Mutations at the interface of a minibinder and a helix-turn-helix protein

A helical leucine lies in the middle of this site, ringed by aromatic side chains from the starting minibinder. It belongs to the target, a helix-turn-helix protein from Actinomycetes, possibly represented here by a single domain. Every structure and outcome below reflects a computed view of the interface, not a laboratory measurement.

Target sequence: MARPARPHPRDLTQSWPDTPSTSAVGEVARLFSLNLRAAIGERSLRAAATACELSHVTLASILDGRAWPDLETIAKLEHGLQTRLWPTA

Starting binder, 69 residues: MSSSSSSSLSVFSGRAAEVLREFAAMYERYRRQYEEARSGSEEARRRLRESYEAMQADEAAFFEALERA

A model of the two together, with the target as the first chain:
């Protein structure tokens, strides 16, 4: 028995990552990815991934909207890049 | 510099905002423990592992709730 797969963040936008999402969950992922891209800046994806103790495949997937970040990944990114990426209250 | 306003939860409203606020609170607790674990104590690393394991069901429930909002 199969369940419907969760959509990827990019599936919830017309043009990832530049257009707003039609859902709150997609929109938070979109904003996170924009903050992430800005924090990486001119660093290579490999250098940024190394700084965050992540595989570069994982980092690329989040930026491309093909993965949802979990708590550990968010923390690794914010620590490694020394900035806040997730929306705060 | 206080240029992070675009990442504020205030851009969301209704049930989505409530769900996101709950997740943000959970994440803030995890982030603090993550920072403590980076300082190296074995007890801090153990607490981080235990916190993550305890939060996994809540994280899954959060995504389900947010999708419905």
């Amino acid at each position: 028995m199969a369940r419907p797969a969760r959509p990827h963040p990019r599936d919830l936008t017309q043009s990832w990552p530049d257009t707003p999402s039609t859902s709150a969950v997609g929109e938070v992922a979109r904003l996170f990815s924009l903050n992430l891209r800005a924090a990486i800046g001119e660093r290579s994806l490999r250098a940024a991934a190394t700084a965050c103790e992540l595989s570069h495949v994982t980092l690329a997937s989040i930026l491309d909207g093909r993965a949802w970040p979990d708590l550990e990944t968010i923390a690794k990114l914010e620590h490694g890049l020394q900035t806040r990426l997730w929306p705060t209250a | 510099m206080s240029s992070s306003s675009s990442s504020s939860l205030s851009v969301f409203s209704g049930r989505a905002a409530e769900v996101l606020r709950e997740f943000a609170a959970m994440y803030e607790r995890y982030r603090r423990q993550y920072e403590e674990a980076r300082s190296g104590s074995e007890e801090a690393r153990r607490r981080l592992r235990e916190s993550y394991e305890a939060m996994q069901a809540d994280e899954a429930a959060f995504f389900e709730a947010l999708e419905r909002a």

Each candidate mutates the baseline, the best binder so far. Its mutations are discarded unless it becomes the new baseline.

The Met1Ser/Phe63Tyr form is predicted to grip the target more tightly and becomes the baseline. On binder helix 2, Tyr63 keeps the packing against target Val25 and Trp68, leaves Arg6, and adds a hydrogen bond to the Pro69 backbone. Position 1 has no steady contact either way, so the new hydroxyl is the likelier cause.

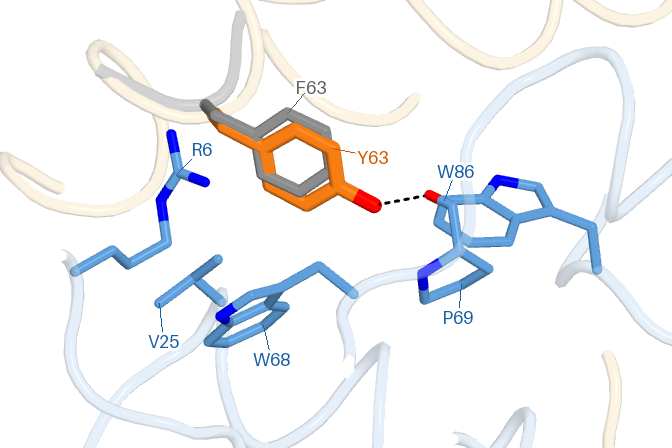
Phe63Tyr, with the old side chain gray, the new one orange, and target residues including Val25, Trp68 and Pro69 blue. Each close-up shows one of several predicted models, with close polar atoms joined by dashes; only those that persist from model to model count as bonds in the text.

The Phe12Arg/Tyr27Trp variant is predicted to be a far weaker binder than the baseline. Binder loop residue Phe12 ordinarily covers target Ala24, Glu27, Val28 and Leu31, while Tyr27 on binder helix 1 packs around target Leu71 and hydrogen-bonds to Glu78. The variant cannot be placed reliably, but charge on a largely nonpolar patch and a bulkier ring are both plausible liabilities.

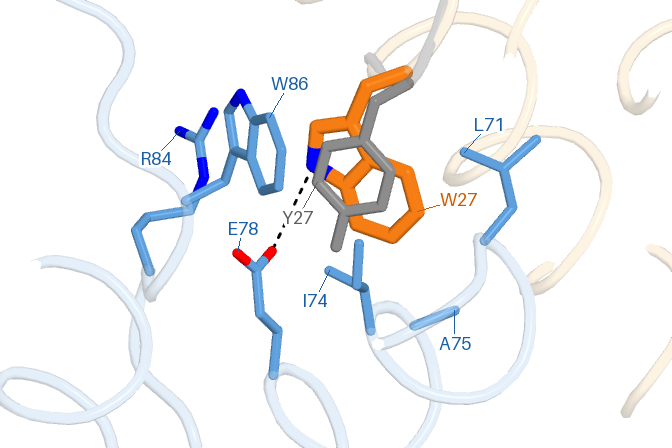
Tyr27Trp with target Leu71, Ile74, Ala75 and Glu78.

Met26Phe/Tyr34Leu lowers predicted affinity. Binder residue 26 only grazes target Leu71 in either form. Further along helix 1, Tyr34 lies across target Ala75, Lys76 and His79, whereas leucine just reaches Ala75, suggesting that the ring's breadth matters.

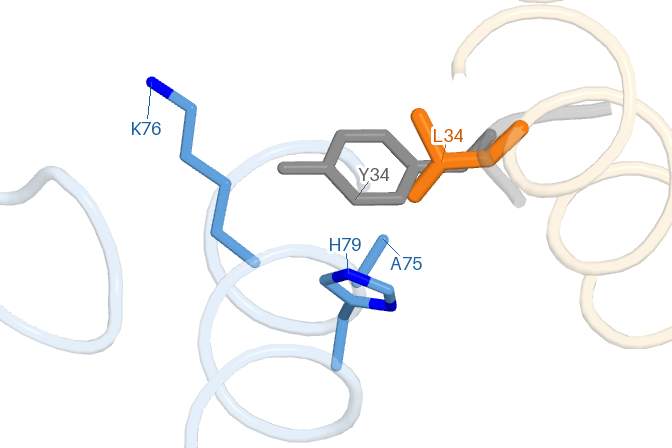
Tyr34Leu beside target Ala75, Lys76 and His79.

The Leu66Arg/Glu67Lys form is expected to grip about as tightly as the baseline. Near the end of binder helix 2, Lys67 gives up a salt bridge to target Arg6. Binder Arg66 leaves target Ala24 and lies against Pro7, Val25, Trp68 and the like-charged Arg6. The binder shifts, and the new contacts may offset the lost ones.

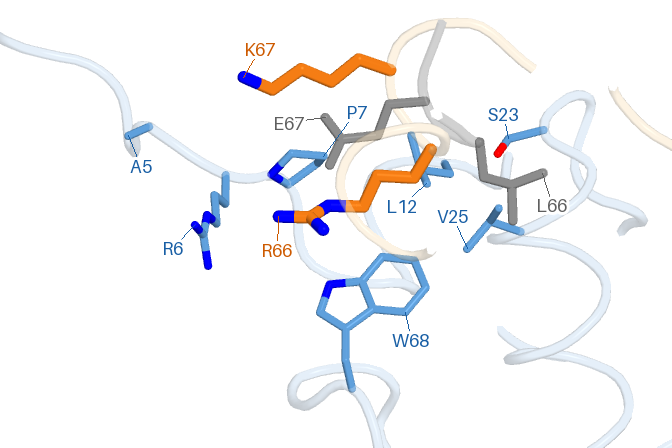
Leu66Arg/Glu67Lys near target Arg6, Val25 and Trp68, with the old binder laid onto the new pose.

The Phe12Gly/Phe62Tyr variant is modelled as a weaker binder. Glycine vacates the patch around target Val28 and Leu31, and binder Leu9 loses its backbone hydrogen bond to target Thr88. Ring 62 also moves from target Trp86 to Val25, so a looser loop or the displaced ring could be responsible.

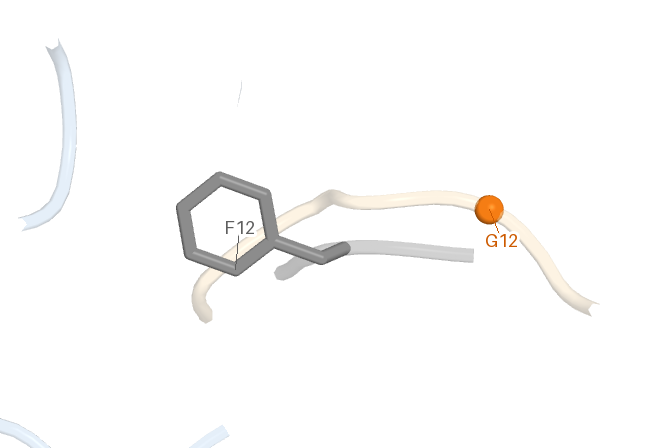
Phe12Gly, with the old binder laid onto the new pose.

Phe23Tyr/Tyr34Arg reduces computed affinity. On binder helix 1, Tyr23 still meets target Leu71 and Trp86 but no longer Ile74, perhaps because a hydroxyl suits this nonpolar spot poorly. Binder Arg34 keeps only target Ala75 of the tyrosine's partners. Either loss could contribute.

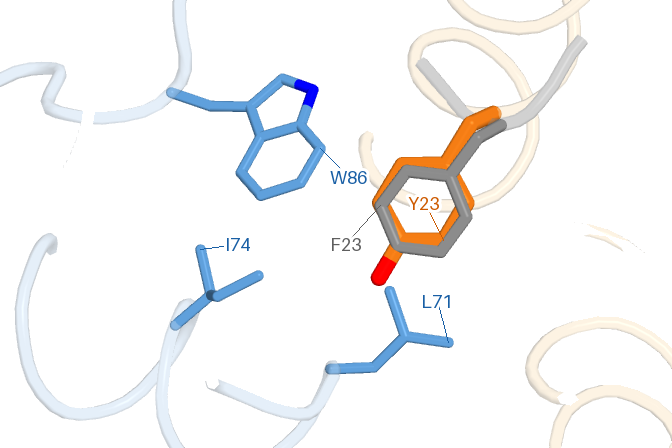
Phe23Tyr among target Leu71, Ile74 and Trp86.

The Leu9Met/Tyr52Arg form is predicted to hold the target about as tightly as the baseline. Binder Met9 lets go of target Pro87, Thr88 and Ala89, while position 52 on helix 2 trades packing against target Leu71 for a salt bridge with Asp70. The effects may cancel, or both may be small.

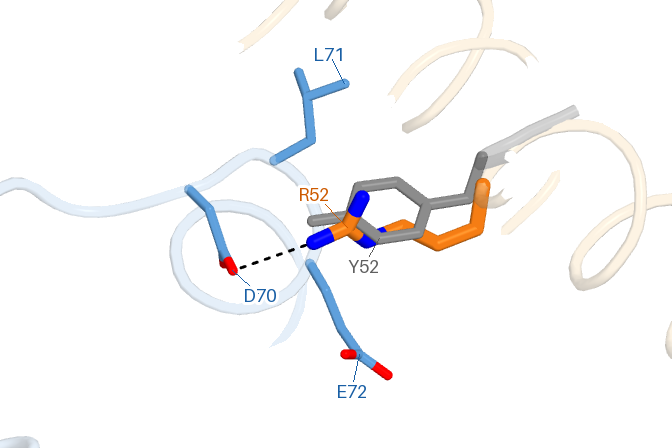
Tyr52Arg beside target Asp70, Leu71 and Glu72.

The Ser6Asn/Tyr34Lys/Glu35Lys/Tyr52Lys variant is expected to be a much weaker binder. Loop position 6 has little contact to lose, but the lysines at 34 and 35 abandon the packing and hydrogen bond at target His79. Binder Tyr30 also slips off target Leu71 and Glu72. A salt bridge from binder Lys52 to target Glu72 apparently cannot compensate.

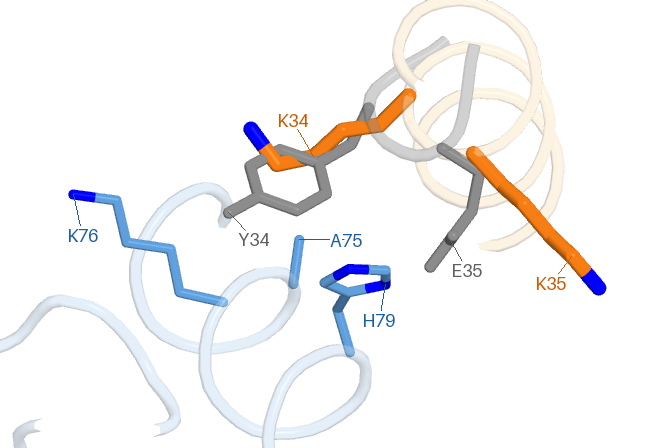
Tyr34Lys/Glu35Lys with target Ala75, Lys76 and His79.

Arg31Lys/Glu67Asp lowers modelled affinity. On binder helix 1, Lys31 leaves the like-charged target Arg84 to pair with Glu78, while the shorter binder Asp67 loses the bridge to target Arg6. An earlier candidate loses that bridge at no net cost, so packing lost elsewhere, including binder Phe23 against target Ile74, may matter more.

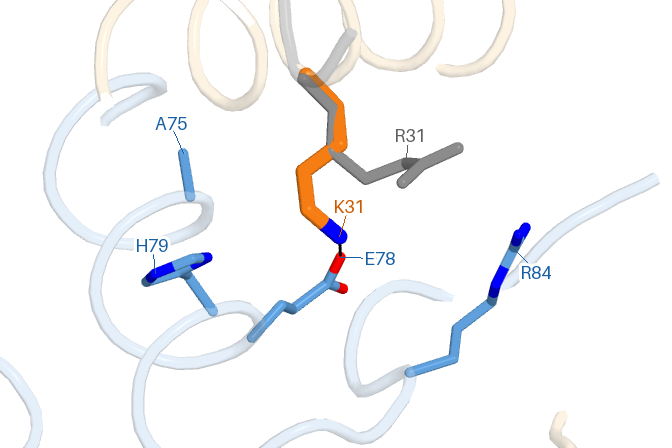
Arg31Lys near target Glu78 and Arg84.

The Ala24Asn/Met55Leu form is computed to grip more tightly, and both mutations enter the baseline. Where alanine has no steady partner, Asn24 on binder helix 1 hydrogen-bonds to target Trp86 and the Pro87 backbone. Binder Leu55 rests against target Leu71 as methionine does. The added bonds are a plausible explanation, although neither mutation is tested alone.

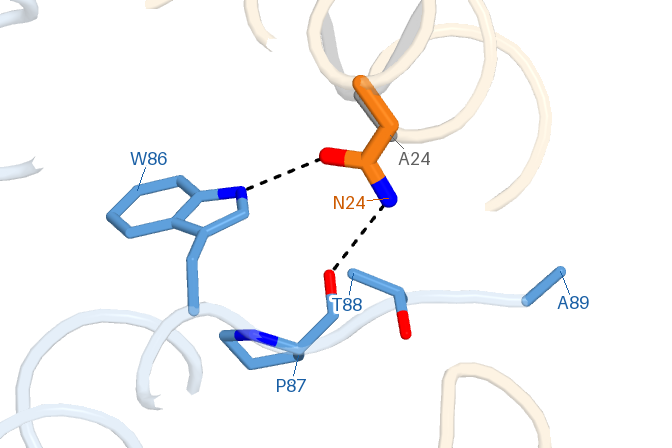
Ala24Asn beside target Trp86 and Pro87.

The Glu28Lys/Glu35Met variant is a weaker binder than this baseline in the prediction. Reversing the charge at helix 1 position 28 removes a salt bridge to target Arg84, and the binder loop loses contact with target Thr88 and Leu31. These losses seem to outweigh the closer packing of binder Met35 against target His79.

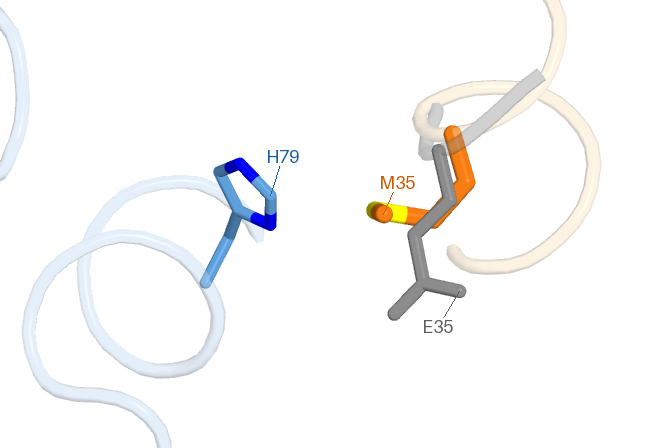
Glu35Met next to target His79.

Ser5Asp/Ser8Ala/Gln56Lys/Glu59Val raises predicted affinity, and all four mutations are carried forward. Binder positions 5 and 56 have no steady contact before or after, and position 8 loses only glancing ones. On helix 2, Val59 keeps the packing against target Leu71 while removing a negative charge beside Asp70, which now hydrogen-bonds to binder Tyr52. Relief of repulsion is a reasonable inference, though the mutations are not separated.

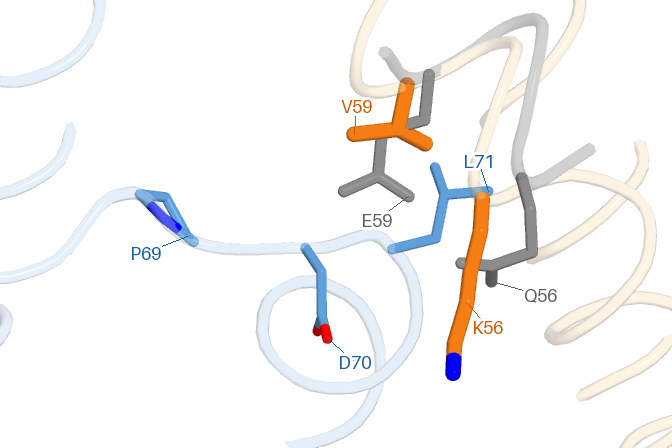
Gln56Lys/Glu59Val with target Pro69, Asp70 and Leu71.

The Tyr30Arg/Glu67Ser form is predicted to grip far less tightly. In the baseline, Tyr30 on binder helix 1 covers target Leu71, Glu72 and Ala75, and binder Glu67 touches target Val25. No dependable arrangement emerges for this candidate, so blaming the lost ring remains conjecture.

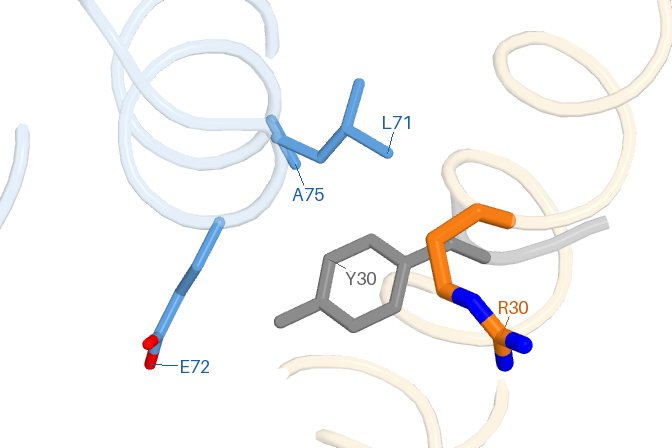
Tyr30Arg with target Leu71, Glu72 and Ala75.

The Tyr30Arg/Val59Phe variant is also modelled as a far weaker binder, and its placement is again uncertain. Both original side chains touch target Leu71. The recurrence casts suspicion on binder Arg30, although phenylalanine might also crowd the space that valine fills.

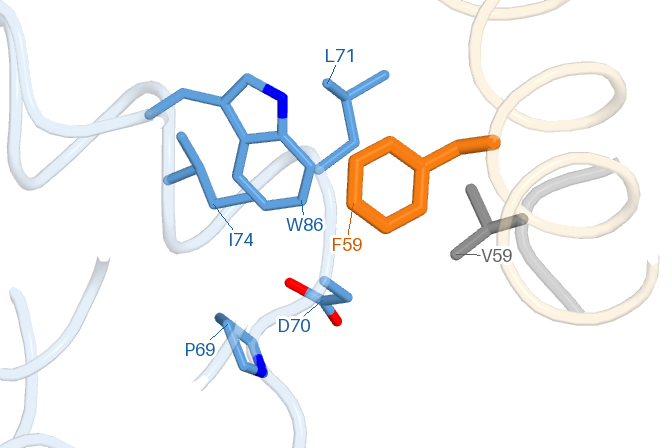
Val59Phe near target Pro69, Asp70 and Leu71.

Arg21Pro/Tyr30Ile/Tyr52Phe/Leu55Tyr sharply lowers computed affinity. Binder Ile30 only brushes target Leu71 and Ala75, and binder Phe52 lacks the hydroxyl that bonds to target Asp70. Position 55 still meets target Leu71, but binder Tyr27 moves off it. Proline may additionally distort helix 1, leaving several possible causes.

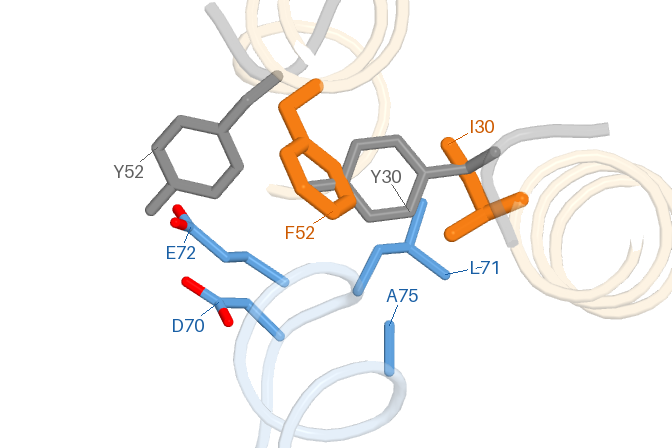
Tyr30Ile/Tyr52Phe around target Asp70, Leu71, Glu72 and Ala75.

The Leu20Phe/Arg31His/Glu35Gly/Phe62Tyr form is expected to grip much less tightly. Binder His31 hydrogen-bonds to target Glu78, His79 and Arg84, yet position 20 loses target Thr88 and Ala89, position 35 stops packing against target His79, and position 62 leaves target Trp86. Extra polar bonds appear a poor exchange for packing here, and glycine may destabilize helix 1.

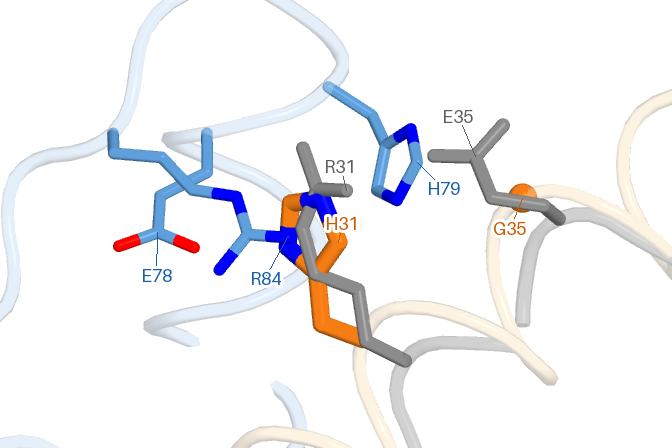
Arg31His/Glu35Gly with target Glu78, His79 and Arg84.

The Tyr34Arg/Leu55Val variant is predicted to be a far weaker binder. Binder Val55 still touches target Leu71, while binder Arg34 gains a salt bridge to target Glu72 but leaves Lys76 and His79. The bridge between binder Arg38 and target Glu53 also disappears. As before, the result suggests that a flexible cation is no substitute for the ring at 34.

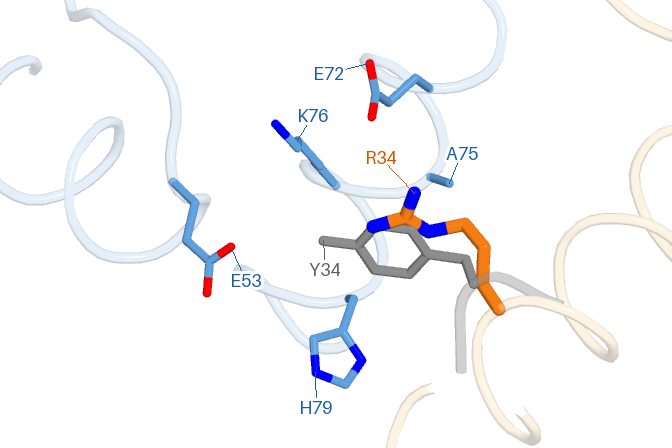
Tyr34Arg among target Glu53, Glu72, Ala75, Lys76 and His79.

Glu35Ser/Tyr63Lys greatly reduces modelled affinity. Binder Ser35 retains a hydrogen bond to target His79 without the packing. Binder Lys63 scarcely reaches target Val25 and Trp68 and makes no bond to Pro69, and binder Phe23 loses target Leu71 and Ile74. Removing the tyrosine is probably the greater disturbance.

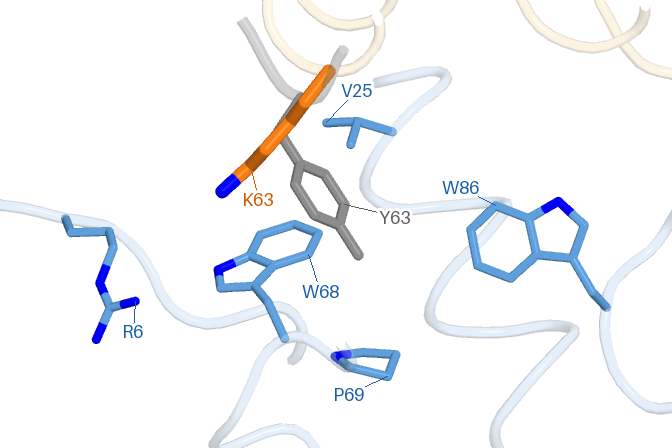
Tyr63Lys beside target Val25, Trp68 and Pro69.

The Asn24Phe/Tyr30Trp form is computed to grip far less tightly. Binder Phe24 replaces the hydrogen bond to target Trp86 with packing against Trp86 and Thr88, while binder Trp30 keeps the tyrosine's partners. These contacts do not fully explain so large a drop, though added bulk may be why binder Phe23 parts from target Ile74.

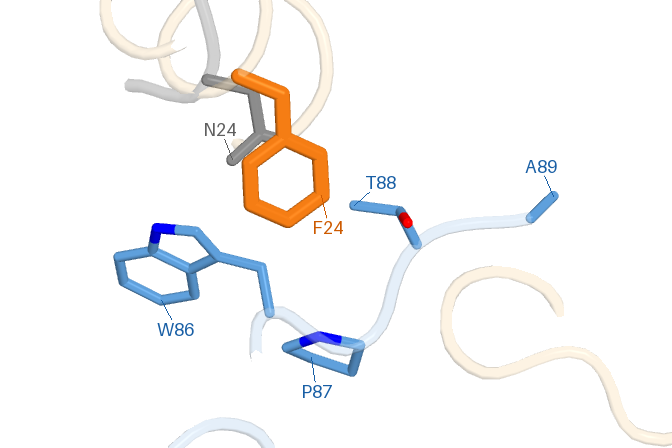
Asn24Phe with target Trp86, Pro87 and Thr88.

The best design overall carries Met1Ser/Ser5Asp/Ser8Ala/Ala24Asn/Met55Leu/Gln56Lys/Glu59Val/Phe63Tyr and is predicted to bind far more strongly than the starting binder.

Final sequence: SSSSDSSALSVFSGRAAEVLREFNAMYERYRRQYEEARSGSEEARRRLRESYEALKADVAAFYEALERA

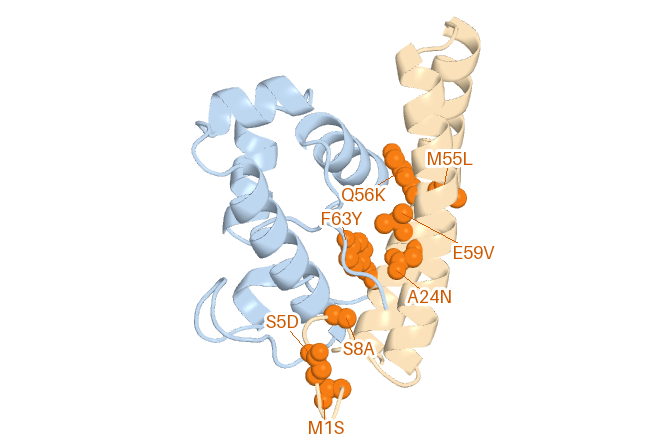
The final complex, with the target pale blue, the binder pale orange, and side chains that differ from the start as orange spheres.

The predictions favor a binder that surrounds target Leu71 with aromatic and aliphatic side chains, here binder Phe23, Tyr27, Tyr30, Leu55 and Val59. Further rings flank this core: binder Phe12 over target Val28 and Leu31, and binder Tyr34 over target Ala75, Lys76 and His79. The favored polar groups have specific partners, pairing binder Tyr63 with the target Pro69 backbone, binder Asn24 with target Trp86, binder Tyr27 with target Glu78, and binder Glu28 with target Arg84.

Because every candidate combines mutations, preferences at single positions remain inferences. With that caution, the predictions argue against an acid at binder position 59, positive charge at 12, 28, 30, 34 or 63, larger rings at 27 or 30, and added hydroxyls at 23 or 62. They favor new hydrogen bonds that leave the aromatic core in place.